Target, a LytTR family DNA-binding domain-containing protein from a Bacteroidota bacterium: MAVPLTFRKNGFPYIRDGEDVLYAMAKDQNAILQFENGDQEMFGYRLNKFHQLVYLSNLFRRVHRSYLVKLCKVVNCKWLKAILANGEIIPLSRKGYKIVKKYLAMQKKQAALQDSSAS

Starting antibody Fv: VH: QVQLQQPGAELVKPGASVKLSCKASGYTFTDGMMNWVKQRPGQGLEWIGNIVPEIDFTNYNERFKSKATLTVDTSSSTAYMQLSSLTSDDSAVYYCARQSKETTGLDYWGQGTLVTVSA VL: EIVMTQAAPSVPVTPGESVSISCRSSKSLDELGGFSSLYWFLQRPGQSPQLLIYRISNRFSGVPDRFSGSGSGTAFTLRISRVEAEDVGVYYCLQDHLGILTFGAGTKLELK

Computed backbone of the complex, before any changes:
């Protein structure tokens, strides 16, 4: 478990793997963590605090004032929106759009290199 | 060749403010967090706070919240700490230290700025 | 608030001996998984602190293999085998707990 996250349910601790988080969003002074399996967990701190805590893990990027996304799960972007691997769509700031476009271009170049070496 | 450049000394009067600089080079400034540490003569290390450059987010040691203000200028790769309402208790060496993803620790330190508060 | 305790303010040593420096935290690292960890630093006289050990037991680049870190929960140890004259200085532990960093008071390693 690369990024263990501890939560409480009925007073008992349980652990989620932060690598399973698809994105985090700001809601009502808290960060809400969206997991790839559809589950949500309320992270009892604001989005900026969650961002600070995972900043050095290099798993996430801040793509909107209200959204932090696992970059490798973004499959497309257009019109200041990111389309995620599970089909969900999240908004992008202008800076976030540049970040996602650069990432997707890099992935496309990497895929082209693998195809040429296979031929 | 990560380097953090700090001025060697600042002589200031009680009641004034001082803004200390830490110029970073040898790495992408937004890939790390910047930390500030106080050391009084003959004393141990005290963590003041850190700043996440990408989002301008700060964490402070509660004891320094009313004393220190951390900022960054990402265009010049420079971190700043302003100390306000200076007293003789603020006379110390102040270090900046990078927090990186490779170690998640304070792996490179500036040489420190000696702040002397005297009438 | 976390308190980091280094019970020995100084440890006298003869070159060639092995020593251990202890650090205790008032808050267990096991509670938070990946958001809490422990680090060791050396500050030689007149110098900035330098990282020795990160995330409990990993040696930083350039640190000799005679330095090793261990521990879990609230109790941690830095071991220095075959101490050399260059190892004198003050050793600090540091806990990162939910992005708040707390240093121990330091343990001075002195030659006898």
């Amino acid at each position: 478990m690369a990024v263990p996250l501890t939560f409480r349910k009925n007073g008992f601790p349980y652990i989620r793997d932060g690598e399973d988080v698809l994105y985090a969003m700001a809601k009502d002074q808290n960060a809400i963590l969206q997991f790839e399996n559809g589950d949500q967990e309320m992270f009892g701190y604001r989005l900026n605090k969650f961002h600070q805590l995972v900043y050095l893990s290099n798993l996430f990027r801040r793509v909107h004032r209200s959204y932090l996304v696992k970059l490798c799960k973004v499959v497309n972007c257009k019109w200041l929106k990111a389309i995620l691997a599970n089909g969900e769509i999240i908004p992008l700031s202008r800076k976030g759009y540049k970040i996602v476009k650069k990432y997707l271009a890099m992935q496309k170049k990497q895929a082209a290199l693998q195809d040429s070496s296979a031929s | 060749q990560v380097q953090l450049q700090q001025p060697g000394a600042e002589l200031v009067k009680p009641g004034a403010s001082v803004k200390l600089s830490c110029k970073a080079s040898g790495y992408t400034f937004t890939d790390g967090m910047m930390n500030w540490v106080k050391q009084r003569p003959g004393q141990g290390l005290e963590w003041i706070g850190n700043i996440v450059p990408e989002i301008d987010f700060t964490n402070y040691n509660e004891r320094f919240k009313s004393k220190a203000t951390l900022t960054v200028d990402t265009s010049s790769s420079t971190a700043y700490m302003q100390l306000s309402s200076l007293t003789s208790d603020d006379s110390a060496v102040y270090y900046c230290a990078r927090q990186s993803k490779e170690t998640t620790g304070l792996d490179y330190w500036g040489q420190g700025t000696l702040v002397t508060v005297s009438a | 608030e976390i308190v980091m305790t280094q019970a020995a303010p100084s440890v006298p040593v003869t070159p060639g001996e092995s020593v251990s420096i202890s650090c205790r935290s008032s808050k267990s690292l096991d509670e938070l998984g990946g958001f809490s960890s422990l680090y060791w630093f050396l500050q030689r006289p007149g110098q900035s602190p330098q990282l020795l050990i990160y995330r409990i037991s990993n040696r930083f680049s350039g640190v000799p293999d005679r330095f090793s870190g261990s521990g879990s929960g609230t109790a941690f140890t830095l071991r220095i085998s075959r101490v050399e004259a260059e190892d004198v200085g003050v050793y600090y532990c540091l806990q990162d707990h939910l992005g708040i960093l707390t240093f121990g008071a330091g343990t001075k390693l002195e030659l006898k």

The site centres on a helical stretch of the target that includes Asn48, Lys49, His51, Gln52, Leu53, Tyr55, Leu56 and Ser57. Around it lie Glu19, the strand residues Pro4, Thr6 and Arg61, and the loop residues Tyr45 and Asn58. Residues are numbered sequentially along each chain, not by an antibody scheme. All structures and effects on binding are computed predictions, not measurements. The starting Fv, which is the first baseline, cannot be placed reliably on the target.

The first variant combines heavy-chain Lys101Tyr with light-chain Glu31His and Phe35Ser, and its predicted affinity decreases relative to the baseline. CDR-H3 trades a positive charge for an aromatic ring, while CDR-L1 loses an acid and a ring. Neither Fv has a dependable pose, so contacts cannot explain the difference, and the changes are dropped.

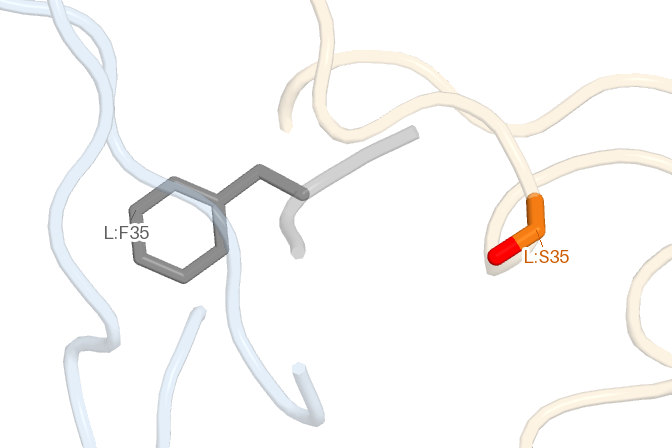
Light-chain Phe35Ser, with the baseline laid onto the variant's pose, the old side chain gray and the new one orange; target residues, blue in these close-ups, are here too distant to be drawn. Here and below, any dashes link polar atoms that lie close in one sampled model; the discussion ignores those that don't recur across predictions.

If heavy-chain Asn59Tyr and light-chain Gly34Arg are introduced, binding is expected to weaken. Both add bulk, in CDR-H2 and CDR-L1 respectively, and the arginine also puts a charge where there was a flexible glycine. The placement remains too uncertain to interpret, and the starting Fv stays the baseline.

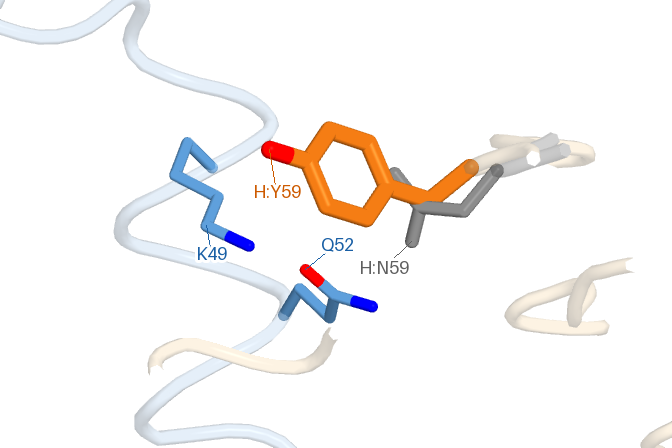
Heavy-chain Asn59Tyr with target Lys49 and Gln52.

With heavy-chain Asn59Arg and light-chain Gly33Arg, Gly34Leu and Leu98Phe, the modelled hold on the target loosens. The set adds two positive charges, replaces adjacent glycines in CDR-L1 and enlarges a hydrophobic residue in CDR-L3. Again no defined interface emerges to explain the result, and nothing is kept.

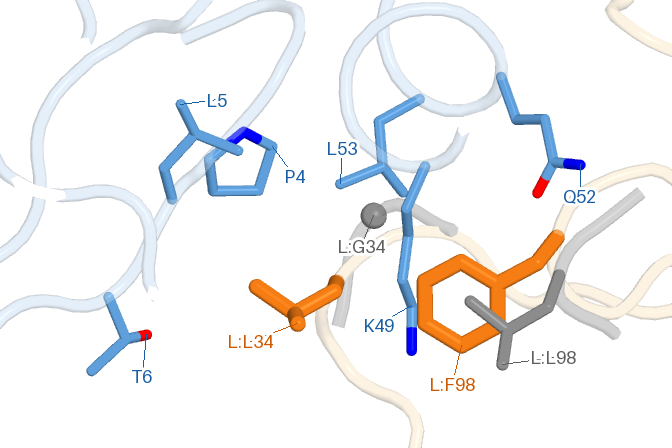
Light-chain Leu98Phe and Gly34Leu with target Pro4, Leu5, Thr6, Lys49, Gln52 and Leu53, the baseline laid onto the variant's pose.

Predicted binding by the variant with heavy-chain Gly32Ala, Val52Leu and Lys101Arg surpasses that of the baseline, and the Fv now takes a definite position. In CDR-H3, Arg101 forms a salt bridge with target Glu19, lies against target Leu56 and Ser57, and hydrogen-bonds to the backbone of that serine. Its guanidinium group offers more hydrogen-bonding directions than lysine's amine, which may suit this polar patch. Leu52 in CDR-H2 rests on target Gln52 and Tyr55, while Ala32 in CDR-H1 just grazes target Tyr55 and Leu56. The contributions cannot be separated, and all three changes enter the baseline.

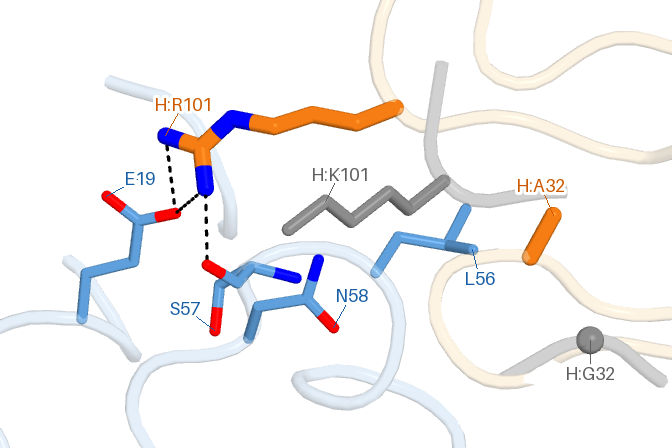
Heavy-chain Lys101Arg and Gly32Ala with target Glu19, Leu56, Ser57 and Asn58.

Following heavy-chain Asp31Gln and Asn59Arg and light-chain Phe35Val and Gly99Asn, predicted affinity decreases sharply. In the baseline, heavy-chain Asp31 and Asn59 hydrogen-bond to target Asn58 and Gln52, respectively. Light-chain Phe35 covers target Pro4, Leu5 and Leu53, and the backbone of light-chain Gly99 also bonds to target Gln52. The variant has no reliable pose. Valine may be too small for the hydrophobic patch, or the larger residues may crowd target Gln52. The set is discarded.

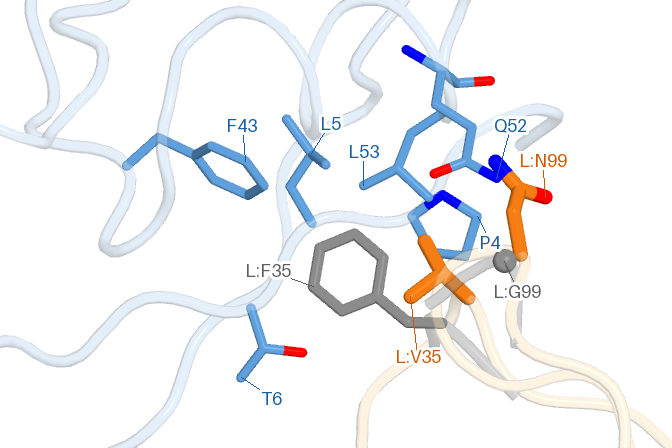
Light-chain Phe35Val and Gly99Asn, laid onto the baseline pose, with target Pro4, Leu5, Thr6, Phe43, Gln52 and Leu53.

If heavy-chain Phe57Gln and light-chain Phe60Tyr are introduced, binding is predicted to improve. Phe57 in CDR-H2 only leans on target Asn48, whereas glutamine keeps that contact and adds a hydrogen bond to the same residue's backbone. An amide plausibly fits this polar part of the helix better than a ring does. Elsewhere, heavy-chain Asn59 settles against target Gln52, and heavy-chain Arg101 shifts from target Ser57 to Asn58. Light-chain position 60, in CDR-L2, makes no persistent contact before or after, although an indirect effect is possible. Both changes are carried forward.

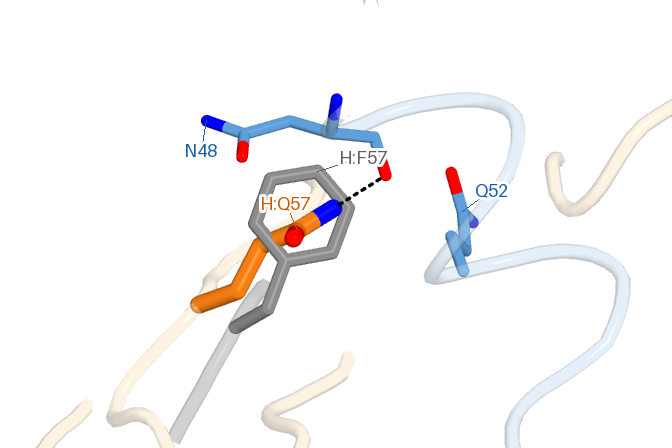
Heavy-chain Phe57Gln with target Asn48 and Gln52.

With heavy-chain Thr30Ile, Ile55Tyr and Arg101Phe, the computed hold loosens greatly. In the baseline heavy chain, Thr30 bonds through its backbone to target Tyr55, Ile55 sits against target His51, and Arg101 touches target Leu56 and hydrogen-bonds to target Asn58. Phenylalanine cannot supply that last bond, which is one possible reason the pose becomes undefined. The baseline stands.

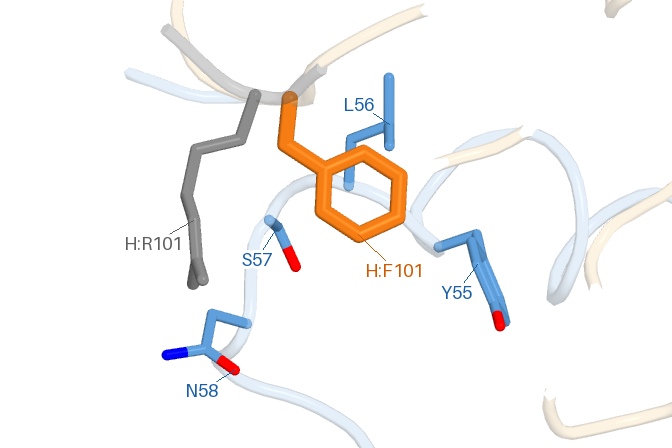
Heavy-chain Arg101Phe, laid onto the baseline pose, with target Tyr55, Leu56, Ser57 and Asn58.

Modelled binding by the variant with heavy-chain Gln57Phe and Arg101Glu and light-chain Gly34Ile trails far behind that of the baseline. Restoring phenylalanine removes the amide that bonds to the backbone of target Asn48. Glutamate reverses the charge at a position that can reach target Glu19, so repulsion is plausible. Isoleucine adds bulk where glycine only brushes target Pro4. With no reliable pose to separate these effects, all three changes are dropped together.

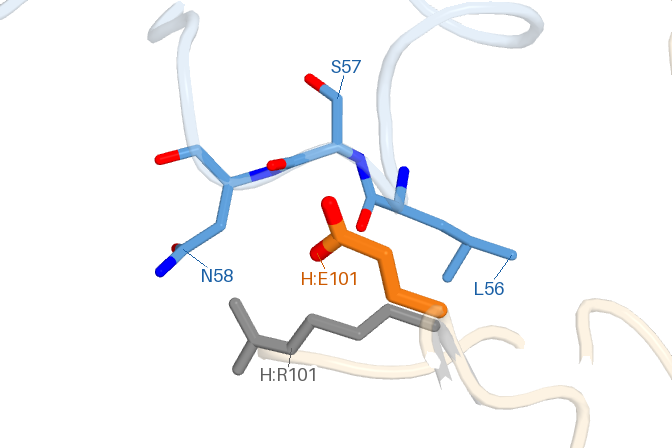
Heavy-chain Arg101Glu, laid onto the baseline pose, with target Leu56, Ser57 and Asn58.

After heavy-chain Thr30Leu and Thr104Val, predicted affinity falls steeply. Thr30 in CDR-H1 bonds to target Tyr55 through its backbone, which leucine could in principle also do, and Thr104 in CDR-H3 scarcely reaches target Leu56. These contacts do not explain why the pose is lost, though the threonine hydroxyls may help shape their loops. Both threonines stay.

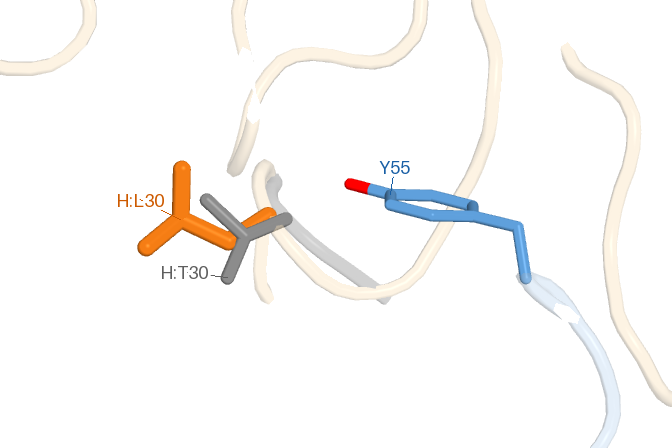
Heavy-chain Thr30Leu, laid onto the baseline pose, with target Tyr55.

If heavy-chain Met33Leu and light-chain Phe35Tyr are introduced, binding is expected to weaken markedly. Met33 in CDR-H1 lies across target Tyr55 and Leu56, a surface that the shorter, branched leucine may follow less well. Light-chain Phe35 contacts target Val3, Leu5, Phe43 and Leu53, so tyrosine would bring a hydroxyl to a nonpolar patch. Either change could account for the variant's uncertain placement, and the baseline is unchanged.

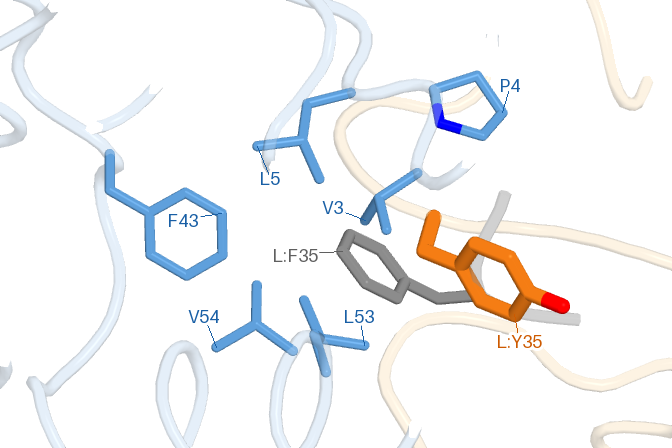
Light-chain Phe35Tyr with target Val3, Pro4, Leu5, Phe43, Leu53 and Val54.

With heavy-chain Ile55Gly, Asn59Ser and Ser100Val and light-chain Asp30Pro, the predicted hold tightens. Heavy-chain position 55 gives up its contact with target His51, but heavy-chain Leu52 now packs against that histidine and heavy-chain Gln57 hydrogen-bonds to it. Glycine may therefore let CDR-H2 fit the helix more closely. Heavy-chain Ser59 preserves the bond to target Gln52, and heavy-chain Arg101 leaves target Asn58 and regains its salt bridge with target Glu19. Heavy-chain Val100 only skims target Leu56, as the serine did, and light-chain position 30 has no lasting contact in either form. All four changes join the baseline, with the gain credited to the set.

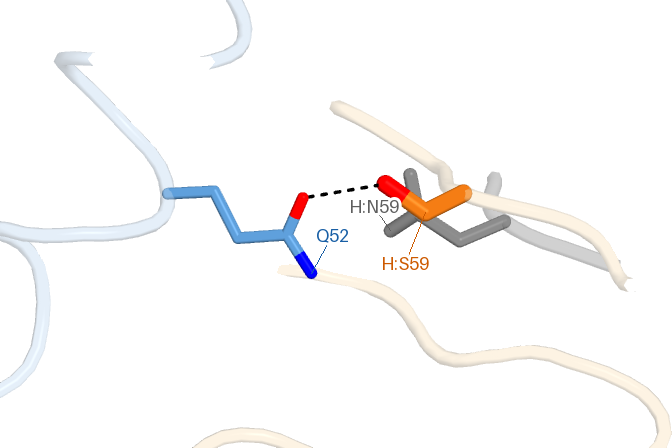
Heavy-chain Asn59Ser with target Gln52.

Following heavy-chain Leu52Ile, Glu54Leu and Arg101Gln and light-chain Gly34Ser, computed affinity decreases greatly. In the baseline, heavy-chain Leu52 nestles among target His51, Gln52 and Tyr55. Heavy-chain Glu54 lies against target Tyr55 and Arg61 and bonds to the tyrosine through its backbone, while light-chain Gly34 grazes target Pro4. The changes move a side-chain branch, remove an acid beside target Arg61 and take away the charge that pairs with target Glu19. Any of them could contribute to the loss of a defined pose, and none is kept.

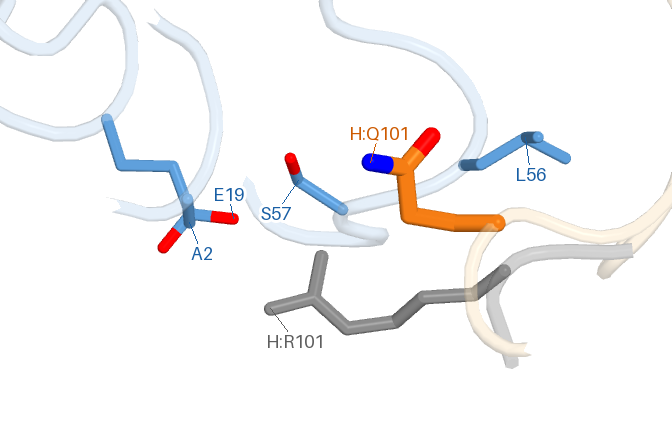
Heavy-chain Arg101Gln, laid onto the baseline pose, with target Ala2, Glu19, Leu56 and Ser57.

Predicted binding by the variant with heavy-chain Leu52Asn and Pro53Val falls far short of the baseline. Both original residues press on target Tyr55. Asparagine is close to leucine in size but polar, and valine lacks the backbone constraint of proline. The pose becomes unreliable, perhaps because CDR-H2 no longer presents a preformed nonpolar surface to the ring. Leucine and proline are retained.

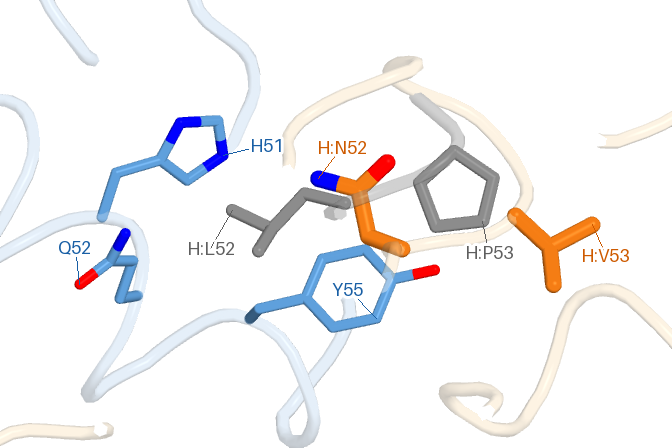
Heavy-chain Leu52Asn and Pro53Val with target His51, Gln52 and Tyr55.

If heavy-chain Asp56Gly and light-chain Phe35Tyr are introduced, binding is predicted to improve. Heavy-chain position 56 has no persistent contact in either form, and light-chain Tyr35 touches target Pro4 and Leu53 as lightly as phenylalanine does in this baseline. Heavy-chain Leu52 even loses its contact with target Gln52, so the contacts do not explain the gain, though a second glycine might relax CDR-H2. Both changes are adopted. Tolerance of the tyrosine here points to heavy-chain Met33Leu as the likelier cause of the earlier loss, although the backgrounds differ.

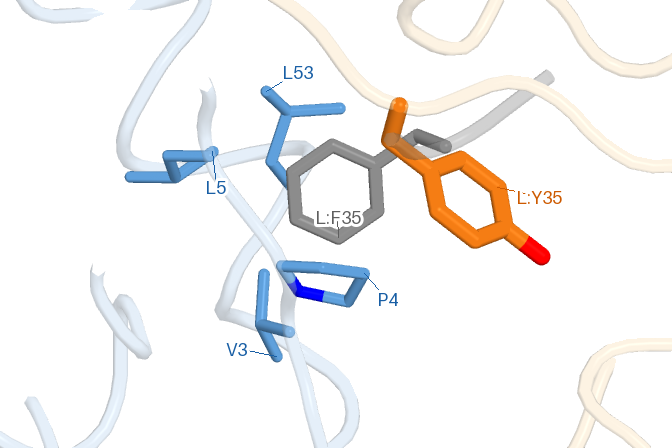
Light-chain Phe35Tyr with target Val3, Pro4, Leu5 and Leu53.

With heavy-chain Ala32Leu and light-chain Gly33Arg, the modelled hold loosens severely. The alanine makes only glancing contact with target Tyr55 and Leu56, as does the glycine with target Thr6 and Tyr45. Larger side chains leave the Fv without a settled position, which suggests that at least one of these sites has little room to spare. Both small residues remain.

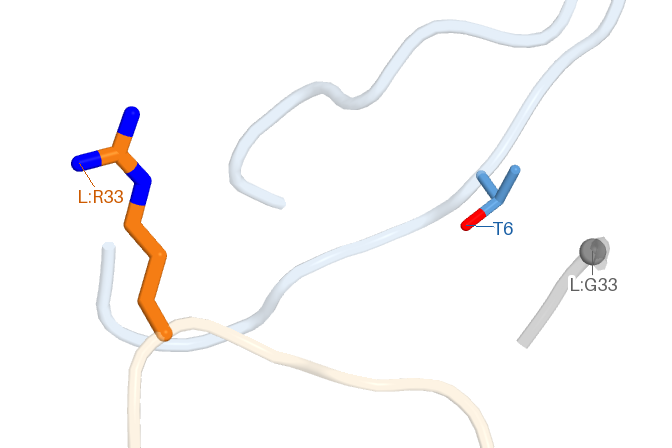
Light-chain Gly33Arg, laid onto the baseline pose, with target Thr6.

Expected binding by the variant with heavy-chain Met33Leu and Gln57Phe trails the baseline by a wide margin. The pair removes the methionine that covers target Tyr55 and Leu56 and the amide that bonds to target His51 and the backbone of target Asn48. No reliable pose remains. Each change has now appeared in two heavily disfavoured variants, though never alone, and neither is kept.

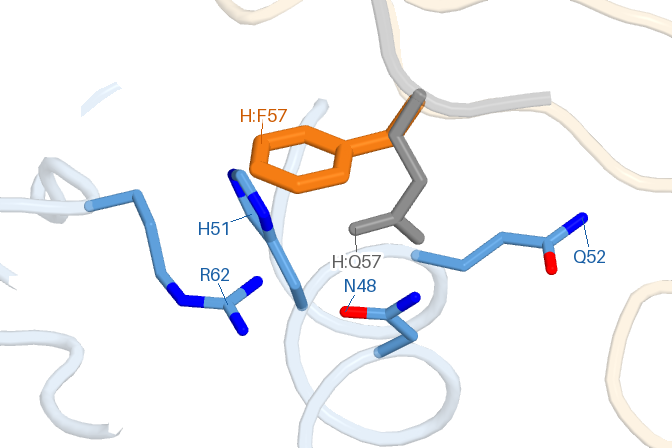
Heavy-chain Gln57Phe, laid onto the baseline pose, with target Asn48, His51, Gln52 and Arg62.

The best design carries heavy-chain Gly32Ala, Val52Leu, Ile55Gly, Asp56Gly, Phe57Gln, Asn59Ser, Ser100Val and Lys101Arg, with light-chain Asp30Pro, Phe35Tyr and Phe60Tyr. It is predicted to bind far better than the starting Fv, through a confidently modelled interface.

Its sequence is: VH: QVQLQQPGAELVKPGASVKLSCKASGYTFTDAMMNWVKQRPGQGLEWIGNILPEGGQTSYNERFKSKATLTVDTSSSTAYMQLSSLTSDDSAVYYCARQVRETTGLDYWGQGTLVTVSA VL: EIVMTQAAPSVPVTPGESVSISCRSSKSLPELGGYSSLYWFLQRPGQSPQLLIYRISNRYSGVPDRFSGSGSGTAFTLRISRVEAEDVGVYYCLQDHLGILTFGAGTKLELK

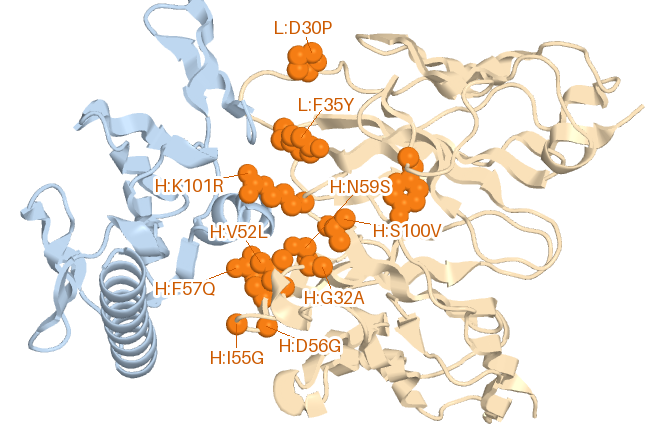
The final complex, with the target pale blue, the Fv pale orange and the side chains that differ from the start as orange spheres.

The predictions favour a binder that surrounds target Tyr55 and Leu56 with nonpolar side chains and secures the edges with polar bonds. In the heavy chain, flexible Met33, Leu52 and rigid Pro53 supply the nonpolar surface, while Thr30 and Glu54 bond to the tyrosine through their backbones. The preferred polar residues in that chain are arginine at 101 for target Glu19, glutamine at 57 for target Asn48 and His51, and a small hydrogen-bonding side chain at 59 for target Gln52. In the light chain, Leu32 and Leu98 rest on target Thr6 and Tyr45, and the backbones of Leu98 and Gly99 bond to target Lys49 and Gln52, respectively. Glycines at heavy-chain 55 and 56 accompany better predicted binding without steady contacts of their own.

Because every variant combines changes, the cautions for single positions are inferences. The predictions argue against replacing heavy-chain Arg101 with a neutral or acidic residue, and against heavy-chain leucine at 33, asparagine at 52 or phenylalanine at 57. They also disfavour bulky side chains at heavy-chain 32 and 59 and at light-chain 33 and 34.